# An antibody Fv against dihydroneopterin aldolase

The target is dihydroneopterin aldolase from Pseudomonadota: MVEYTILLEGLEVTIGLGIHDHERATPQRVAVSVWLTCAYDAVPADLIEAVVDYDYLRAGIRALAATRHIELQETLCEEVARLALAADPRVRSVKVRSMKLDVYPDARVGCEVERMRD

The starting Fv: VH: QVQLQQSGPRLVRPSQTLSLTCAISGDSVTNKDVFWSWIRQSPSRGLEWLGRTFYLGVWINDYAVSVKSRITVNPDTSRNQFTLQLNSVTPEDTALYYCARDAFLNEDTVRTAIDYWGQGTLVTVSS VL: QSALTQPASVSGSPGQSITISCTGTSSDYVDMDGVNWYQQHPDKAPKVLLYEVSKRFSGVSSRFSGSKSGNTASLTISGLQAEDQADYHCSSLSLYLGIVFGGGTKLTVL

Modelled complex:
């Protein structure tokens, strides 16, 4: 068994996210990062269909951002993790990080979750 | 060219379930770049979005608050279609119902617009 | 109590320019940078004219233009023609209500 990490790092979306009054009033900039641990039976052939395709992750995160307000960053991270694991059975585990970009001028704050396929 | 063809009954009794089907040609119900939506139109309330569904390895639904307790949108990948079910209808649910494709027209944003509409189905809810 | 407010009707003569407004309310935080405009002729489904305030959908005449100032989006139709007589609807995403539509504006061409 061979493992590779596929990543989508720092995808910025403007999304309704958070429980504070100002967050519920206006969407904010959020950077989402996803790391997929992909397991193959052997080293993949040099063919695009032989590897996990991350384009659906970008589409999924954009679709979530096009929906209504999400209260918790944990909920956003869980939804992204669920999408990643559901989209391709070769994904054995996923790490998702959500970072609010507008909270502080000198720091970023966020949530990170790691989920394994059962 | 995308086409949306609606079907379903035009008369429904109060307290029953309204059920409409939208068949898709020229696109796939599993297209990851679009939402599949139901909208209704009445003289008293104008256009009213009811809900939408989209596919990303699993199906995700987003329903209007006003109907959330009564609505289900069901995709059918084998027939390339999606259905509206609205439970416990009253005469206030009498409307012209549309299915629609709600697409990301600008790749740089997460905004959508409805670029294709079904022909409309007038549903009357009365005894 | 629509989250987007439009005038019920507007009228104009052929060759004139007319403007239809769409105003959001602050209580529901409608995305006014994402306003779409739809044209609906009698007994027909709506069709998209503009998206994201000012972007014309493929095949839409340059006589249709859009703008936004503060919390009001505007659709302008220049060189008004008889076939422009229709209902016009604005729409966007509300943070809490999902997709919302204005009440619609009936345009009469005199």

The site centres on a helical stretch of the target from Asp55 to Thr67, where Ala59, Gly60, Ala63 and Ala66 make a low, nonpolar surface. VH covers this face and reaches Leu83 on another helix. Beside it lie the target's Arg68–His69 loop and its Arg24–Pro27 segment, where VL sits.

Numbering runs sequentially along each chain, and binder residues are marked VH or VL. All structures and outcomes here come from prediction, and none has been measured. Each round is compared with the template, the best design up to that point.

## CDR-H2 and CDR-L3

Round 1 makes VH R52Y, and the variant's predicted affinity comes out behind the template's. VH Arg52, in CDR-H2, hydrogen-bonds to the backbone of target Ala66. With tyrosine there, the complex has no reliable arrangement. Carbonyls near the end of a helix are good partners for a guanidinium group, and a rigid phenol probably cannot take over that geometry.

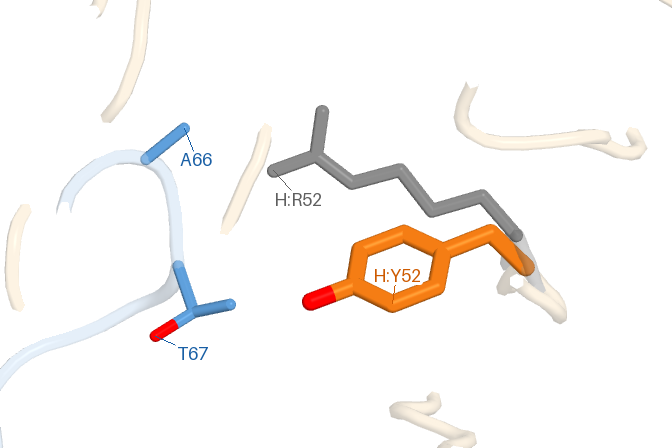
VH R52Y beside target Ala66 and Thr67, with the old side chain in gray, the new one in orange and the target residues in blue. Throughout, dashed lines are the polar contacts of just the one model drawn; the text follows the consensus of the predictions, so the two can differ.

In round 2, modelled binding by the VL Y96Q variant resembles that of the template, which stays unchanged. VL Tyr96, in CDR-L3, lies against target Arg24 and His69 and hydrogen-bonds to the Arg24 backbone. Glutamine only grazes target Arg24 and Arg68. Since giving up the ring costs so little, its contacts seem to matter less than their appearance suggests.

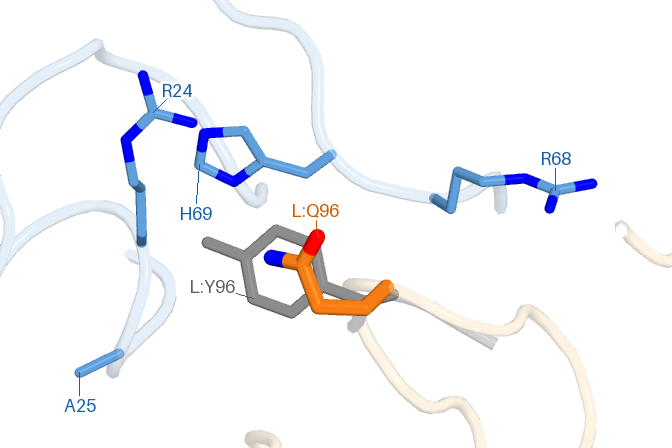
VL Y96Q with target Arg24, Ala25, Arg68 and His69.

Round 3 pairs VH L56D with VL Y96V, which in this model appears to leave the Fv worse at binding. In the template, VH Leu56 rests on target Ala59, Gly60 and Leu83, while VL Tyr96 meets target Arg24 and His69. The variant cannot be placed with any certainty. Stripping water from a carboxylate against a nonpolar patch is a plausible penalty, but the valine may also contribute.

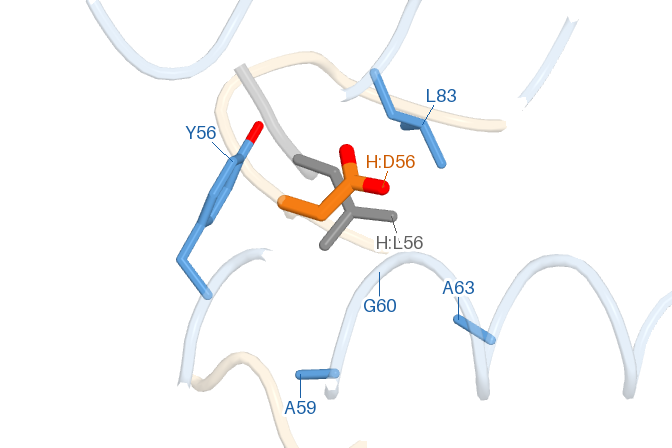
VH L56D with target Tyr56, Ala59, Gly60, Ala63 and Leu83.

## CDR-H3 and CDR-L3

Round 4 introduces VH F104R, and computed affinity falls behind that of the template. VH Phe104, in CDR-H3, lies over target Arg62 and Ala66, where a ring can cover both a methyl group and the aliphatic stem of an arginine. The variant yields no dependable binding mode. The likely trouble is that it removes this cover and brings a positive charge close to another.

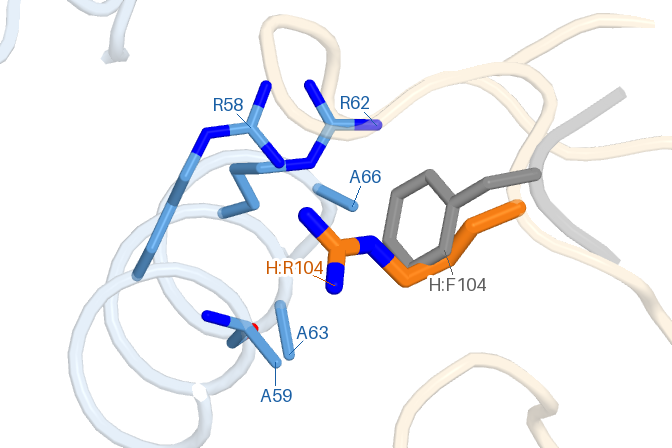
VH F104R, with the variant laid onto the earlier design's pose, beside target Arg58, Ala59, Arg62, Ala63 and Ala66.

Round 5 combines VH V110T with VL Y96R, and predicted binding surpasses the template's. VH Val110 sits against target Arg62 and Ala65. Threonine, nearly the same shape but with a hydroxyl, keeps those contacts and also engages a target strand, touching Val13 and hydrogen-bonding to the Thr14 backbone. VL Arg96 gives up the tyrosine's contacts and merely brushes target Arg68.

Elsewhere, VL Tyr29, Asp31 and Leu93 pick up target Arg24, Pro27 and Thr67, respectively. VH Ile60 leaves target Leu83, and VH Glu107 loses its backbone hydrogen bonds to target Arg58 and Arg62. The new bond to the strand is an attractive explanation, but neither substitution is tested alone. Both pass into the template.

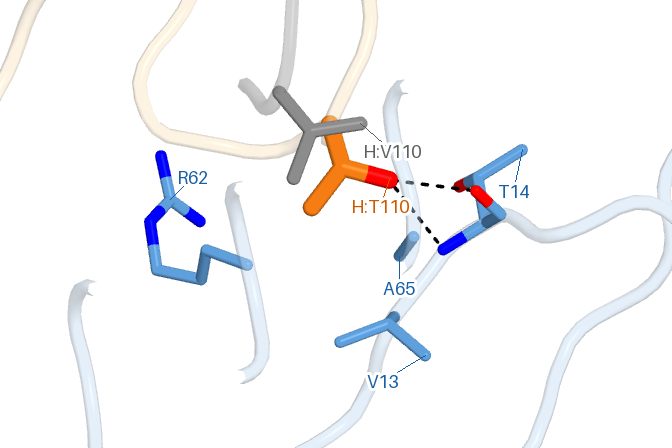
VH V110T with target Val13, Thr14, Arg62 and Ala65.

In round 6, VL L95V is predicted to leave the Fv worse at binding. VL Leu95 touches target Gly16, Thr26 and Pro27, and its main chain hydrogen-bonds to that of target His69. With valine, no convincing complex emerges. Branching at the beta carbon restricts the backbone, which may make that hydrogen bond harder to form.

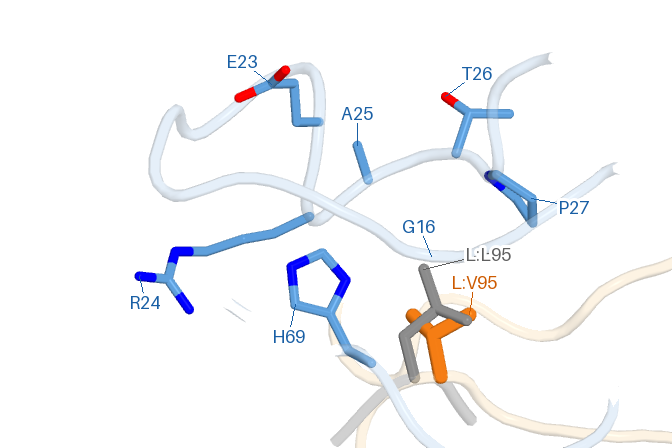
VL L95V among target Gly16, Glu23, Arg24, Ala25, Thr26, Pro27 and His69.

## CDR-H1, CDR-L1 and CDR-H2

Round 7 makes VH F35W, and predicted affinity comes out even with the template's. VH Phe35, in CDR-H1, covers target Ala63 and Ala66, whereas tryptophan covers Ala63 and Thr67. VH Phe54 gains target Ala59, VH Ile60 regains target Leu83, and the VH Glu107 backbone again bonds to target Arg62, while VH Lys32 loses target Asp55. This part of the helix seems to accept either aromatic ring, and the template keeps phenylalanine.

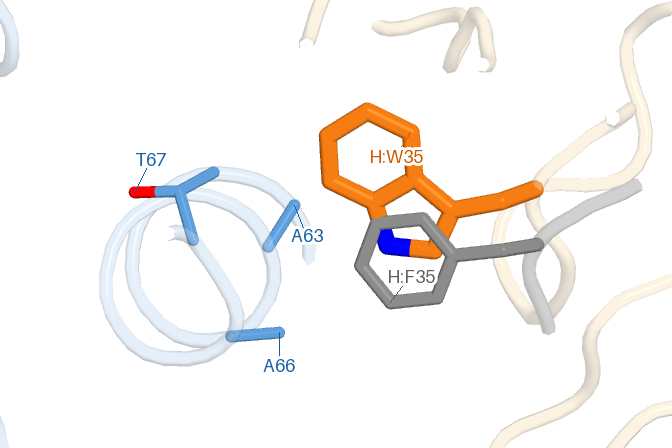
VH F35W with target Ala63, Ala66 and Thr67.

In round 8, computed binding by the VL V30F variant trails that of the template. VL Val30, in CDR-L1, makes only glancing contact with target Ala25, and the phenylalanine variant has no well-defined position on the target. The contacts do not explain the loss, though a bulky ring might disturb the loop itself.

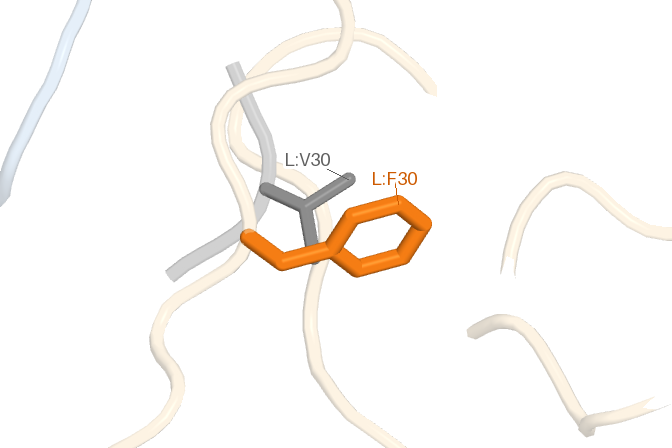
VL V30F, with no target residue close enough to be drawn.

Round 9 tries VH Y55K, which in the model leaves the Fv no better or worse at binding. VH Tyr55, in CDR-H2, leans on target Tyr56, while lysine finds no lasting partner. The backbones of VH Glu107 and Thr109 gain hydrogen bonds to target Arg62, and VL Leu93 loses target Thr67. Either the contact between the tyrosines is dispensable or these shifts offset its loss. The template is unchanged.

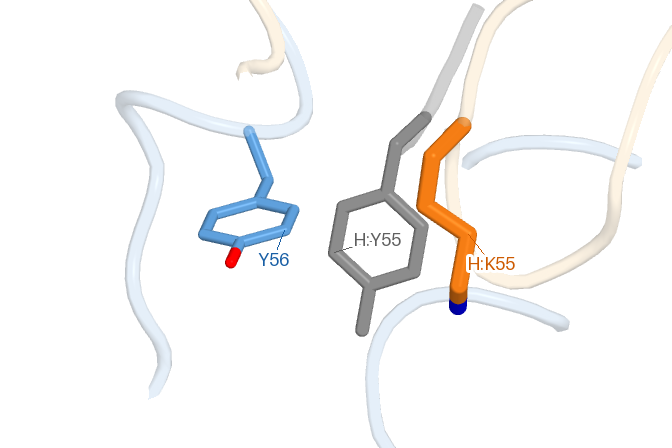
VH Y55K beside target Tyr56.

Round 10 makes VH L56G, and predicted affinity comes out far ahead of the template's. The leucine lies on target Ala59, Gly60 and Leu83, whereas glycine only skims target Tyr56, Gly60 and Leu83. Its neighbours take up the surface: VH Phe54 now meets target Ala59 and VH Ile60 meets target Gly60, although VH Lys32 loses target Tyr56.

Leucine may have been propping the loop away from the helix, or glycine may permit a more comfortable turn. Either reading fits round 3, since aspartate offers neither glycine's smallness nor its full backbone freedom. VH Gly56 joins the template.

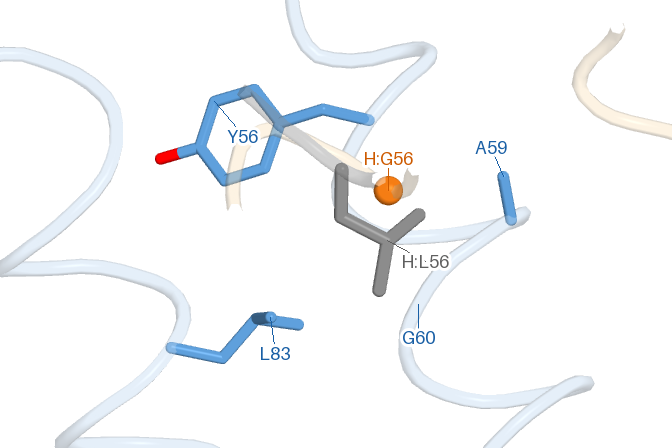
VH L56G with target Tyr56, Ala59, Gly60 and Leu83.

## Around target Thr14 and His69

Round 11 combines VH T110N with VL L95Y, and modelled binding resembles the template's. VH Asn110 keeps the threonine's bond to the target Thr14 backbone and its contacts with target Arg62 and Ala65. It adds a bond to the Ala65 backbone but loses target Val13. VL Tyr95 retains the leucine's contacts with target Gly16 and Pro27 and the main-chain bond to His69, while losing Thr26.

Meanwhile VH Lys32 regains target Tyr56, and VL Asp31 leaves target Pro27. The preserved hydrogen bonds may explain the tie, although opposing effects could also cancel. Neither substitution is kept.

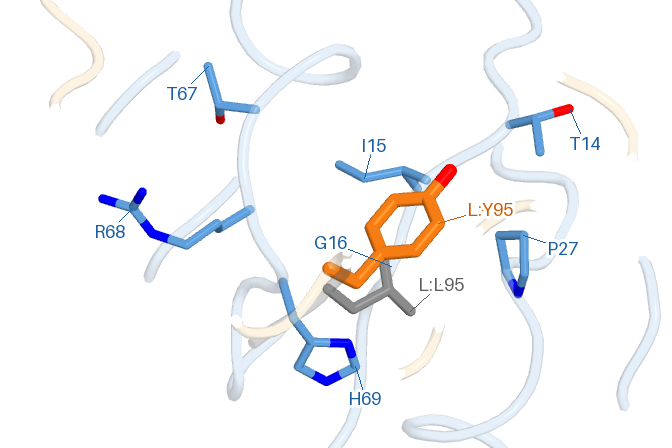
VL L95Y with target Thr14, Ile15, Gly16, Pro27, Thr67, Arg68 and His69.

In round 12, VL L95G appears in the model to leave the Fv better at binding. Glycine sheds the leucine's contacts with target Gly16, Thr26 and Pro27 but preserves the main-chain bond to His69. VH Phe35 gains target Thr67, and VL Tyr29 loses target Ala25.

The backbone therefore seems to be what counts at VL position 95. Leucine and tyrosine both allow the bond, beta-branched valine may distort it, and glycine may let it form with the least strain. The glycine is carried forward.

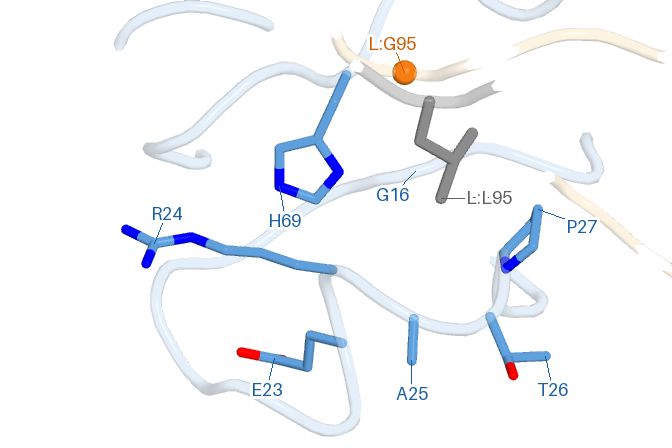
VL L95G among target Gly16, Glu23, Arg24, Ala25, Thr26, Pro27 and His69.

## The rim of the site

Round 13 pairs VH V58F with VL Y29D, and computed affinity comes out behind the template's. VH Val58 fits against target Ala86 and Ala87, while phenylalanine shifts along that helix to Arg82, Leu83 and Ala86. VL Asp29 still touches target Arg24, as the tyrosine does, but no salt bridge appears. The ring may be too bulky beside the helix, or aspartate may offer the arginine too little surface. These possibilities cannot be separated, and the pair is dropped.

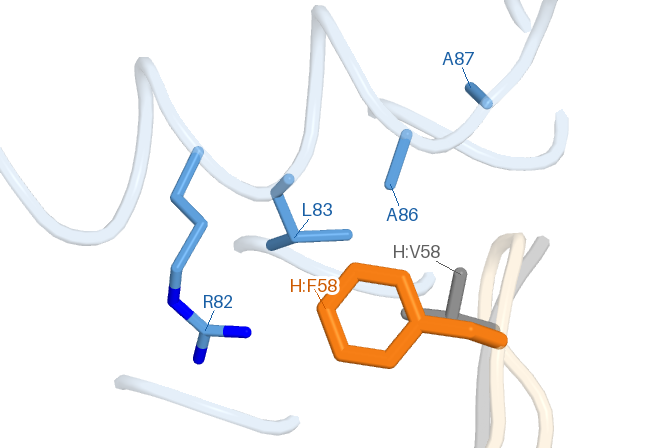
VH V58F with target Arg82, Leu83, Ala86 and Ala87.

Round 14 brings VH T109A together with VL R96H, and predicted binding trails that of the template. VH Thr109 has only faint contact with target Thr14 and Arg62, whereas the alanine's backbone hydrogen-bonds to Arg62. VL Arg96 brushes target Arg68, but histidine holds no consistent contact. VL Leu93 also gains target Ala66. These small changes do not account for the decline, and neither substitution is retained.

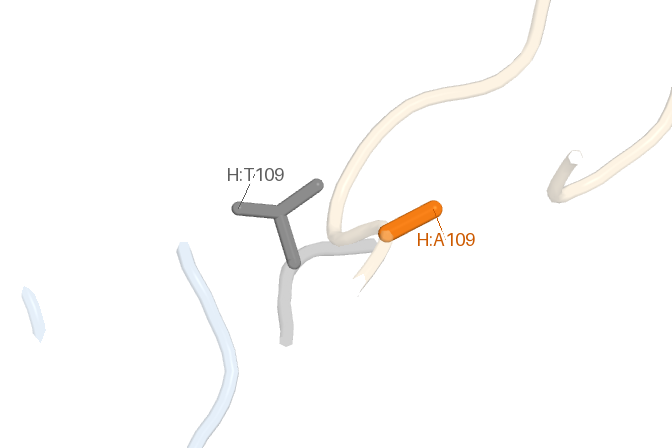
VH T109A, with the old binder laid onto the new pose and no target residue near enough to be drawn.

## The interface as a whole

The best design is the template from round 12, carrying VH L56G and V110T with VL L95G and Y96R. It is predicted to bind far better than the starting Fv, and its interface is modelled with confidence.

Its sequence: VH: QVQLQQSGPRLVRPSQTLSLTCAISGDSVTNKDVFWSWIRQSPSRGLEWLGRTFYGGVWINDYAVSVKSRITVNPDTSRNQFTLQLNSVTPEDTALYYCARDAFLNEDTTRTAIDYWGQGTLVTVSS VL: QSALTQPASVSGSPGQSITISCTGTSSDYVDMDGVNWYQQHPDKAPKVLLYEVSKRFSGVSSRFSGSKSGNTASLTISGLQAEDQADYHCSSLSGRLGIVFGGGTKLTVL

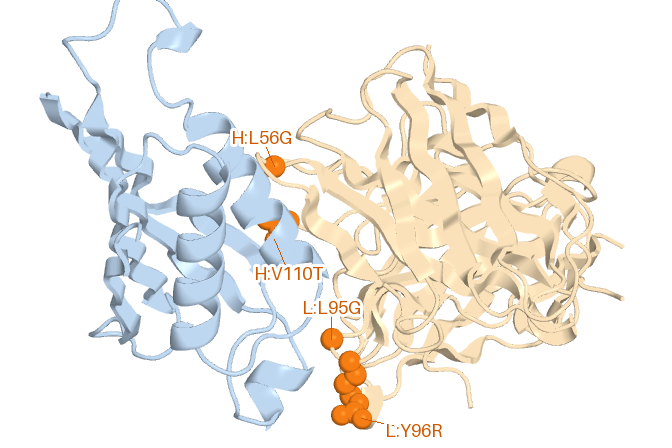
The whole final complex, with the target in pale blue, the binder in pale orange and the side chains that differ from the start as orange spheres.

The predictions favor nonpolar cover for the target's alanine-rich helix, supplied by aromatic rings at VH 35, 54 and 104, with VH Val58 and Ile60 reaching the neighbouring helix. Polar anchors surround this patch. VH Arg52 bonds to the backbone of target Ala66, while the framework holds target Arg68 through a salt bridge from VH Asp62 and a backbone bond from VH Tyr63. At VH 110, a small polar side chain can bond to the backbone of target Thr14, though threonine's advantage is seen only alongside VL Arg96.

Glycine is favored at VH 56 and VL 95, where the fit of the loop seems to outweigh side-chain contact. There is some latitude at VH 35, VH 55 and VL 96. The predictions argue against tyrosine at VH 52, arginine at VH 104, valine at VL 95 and phenylalanine at VL 30. Less firmly, because the evidence comes from paired substitutions, they also discourage aspartate at VH 56 or VL 29 and a large ring at VH 58.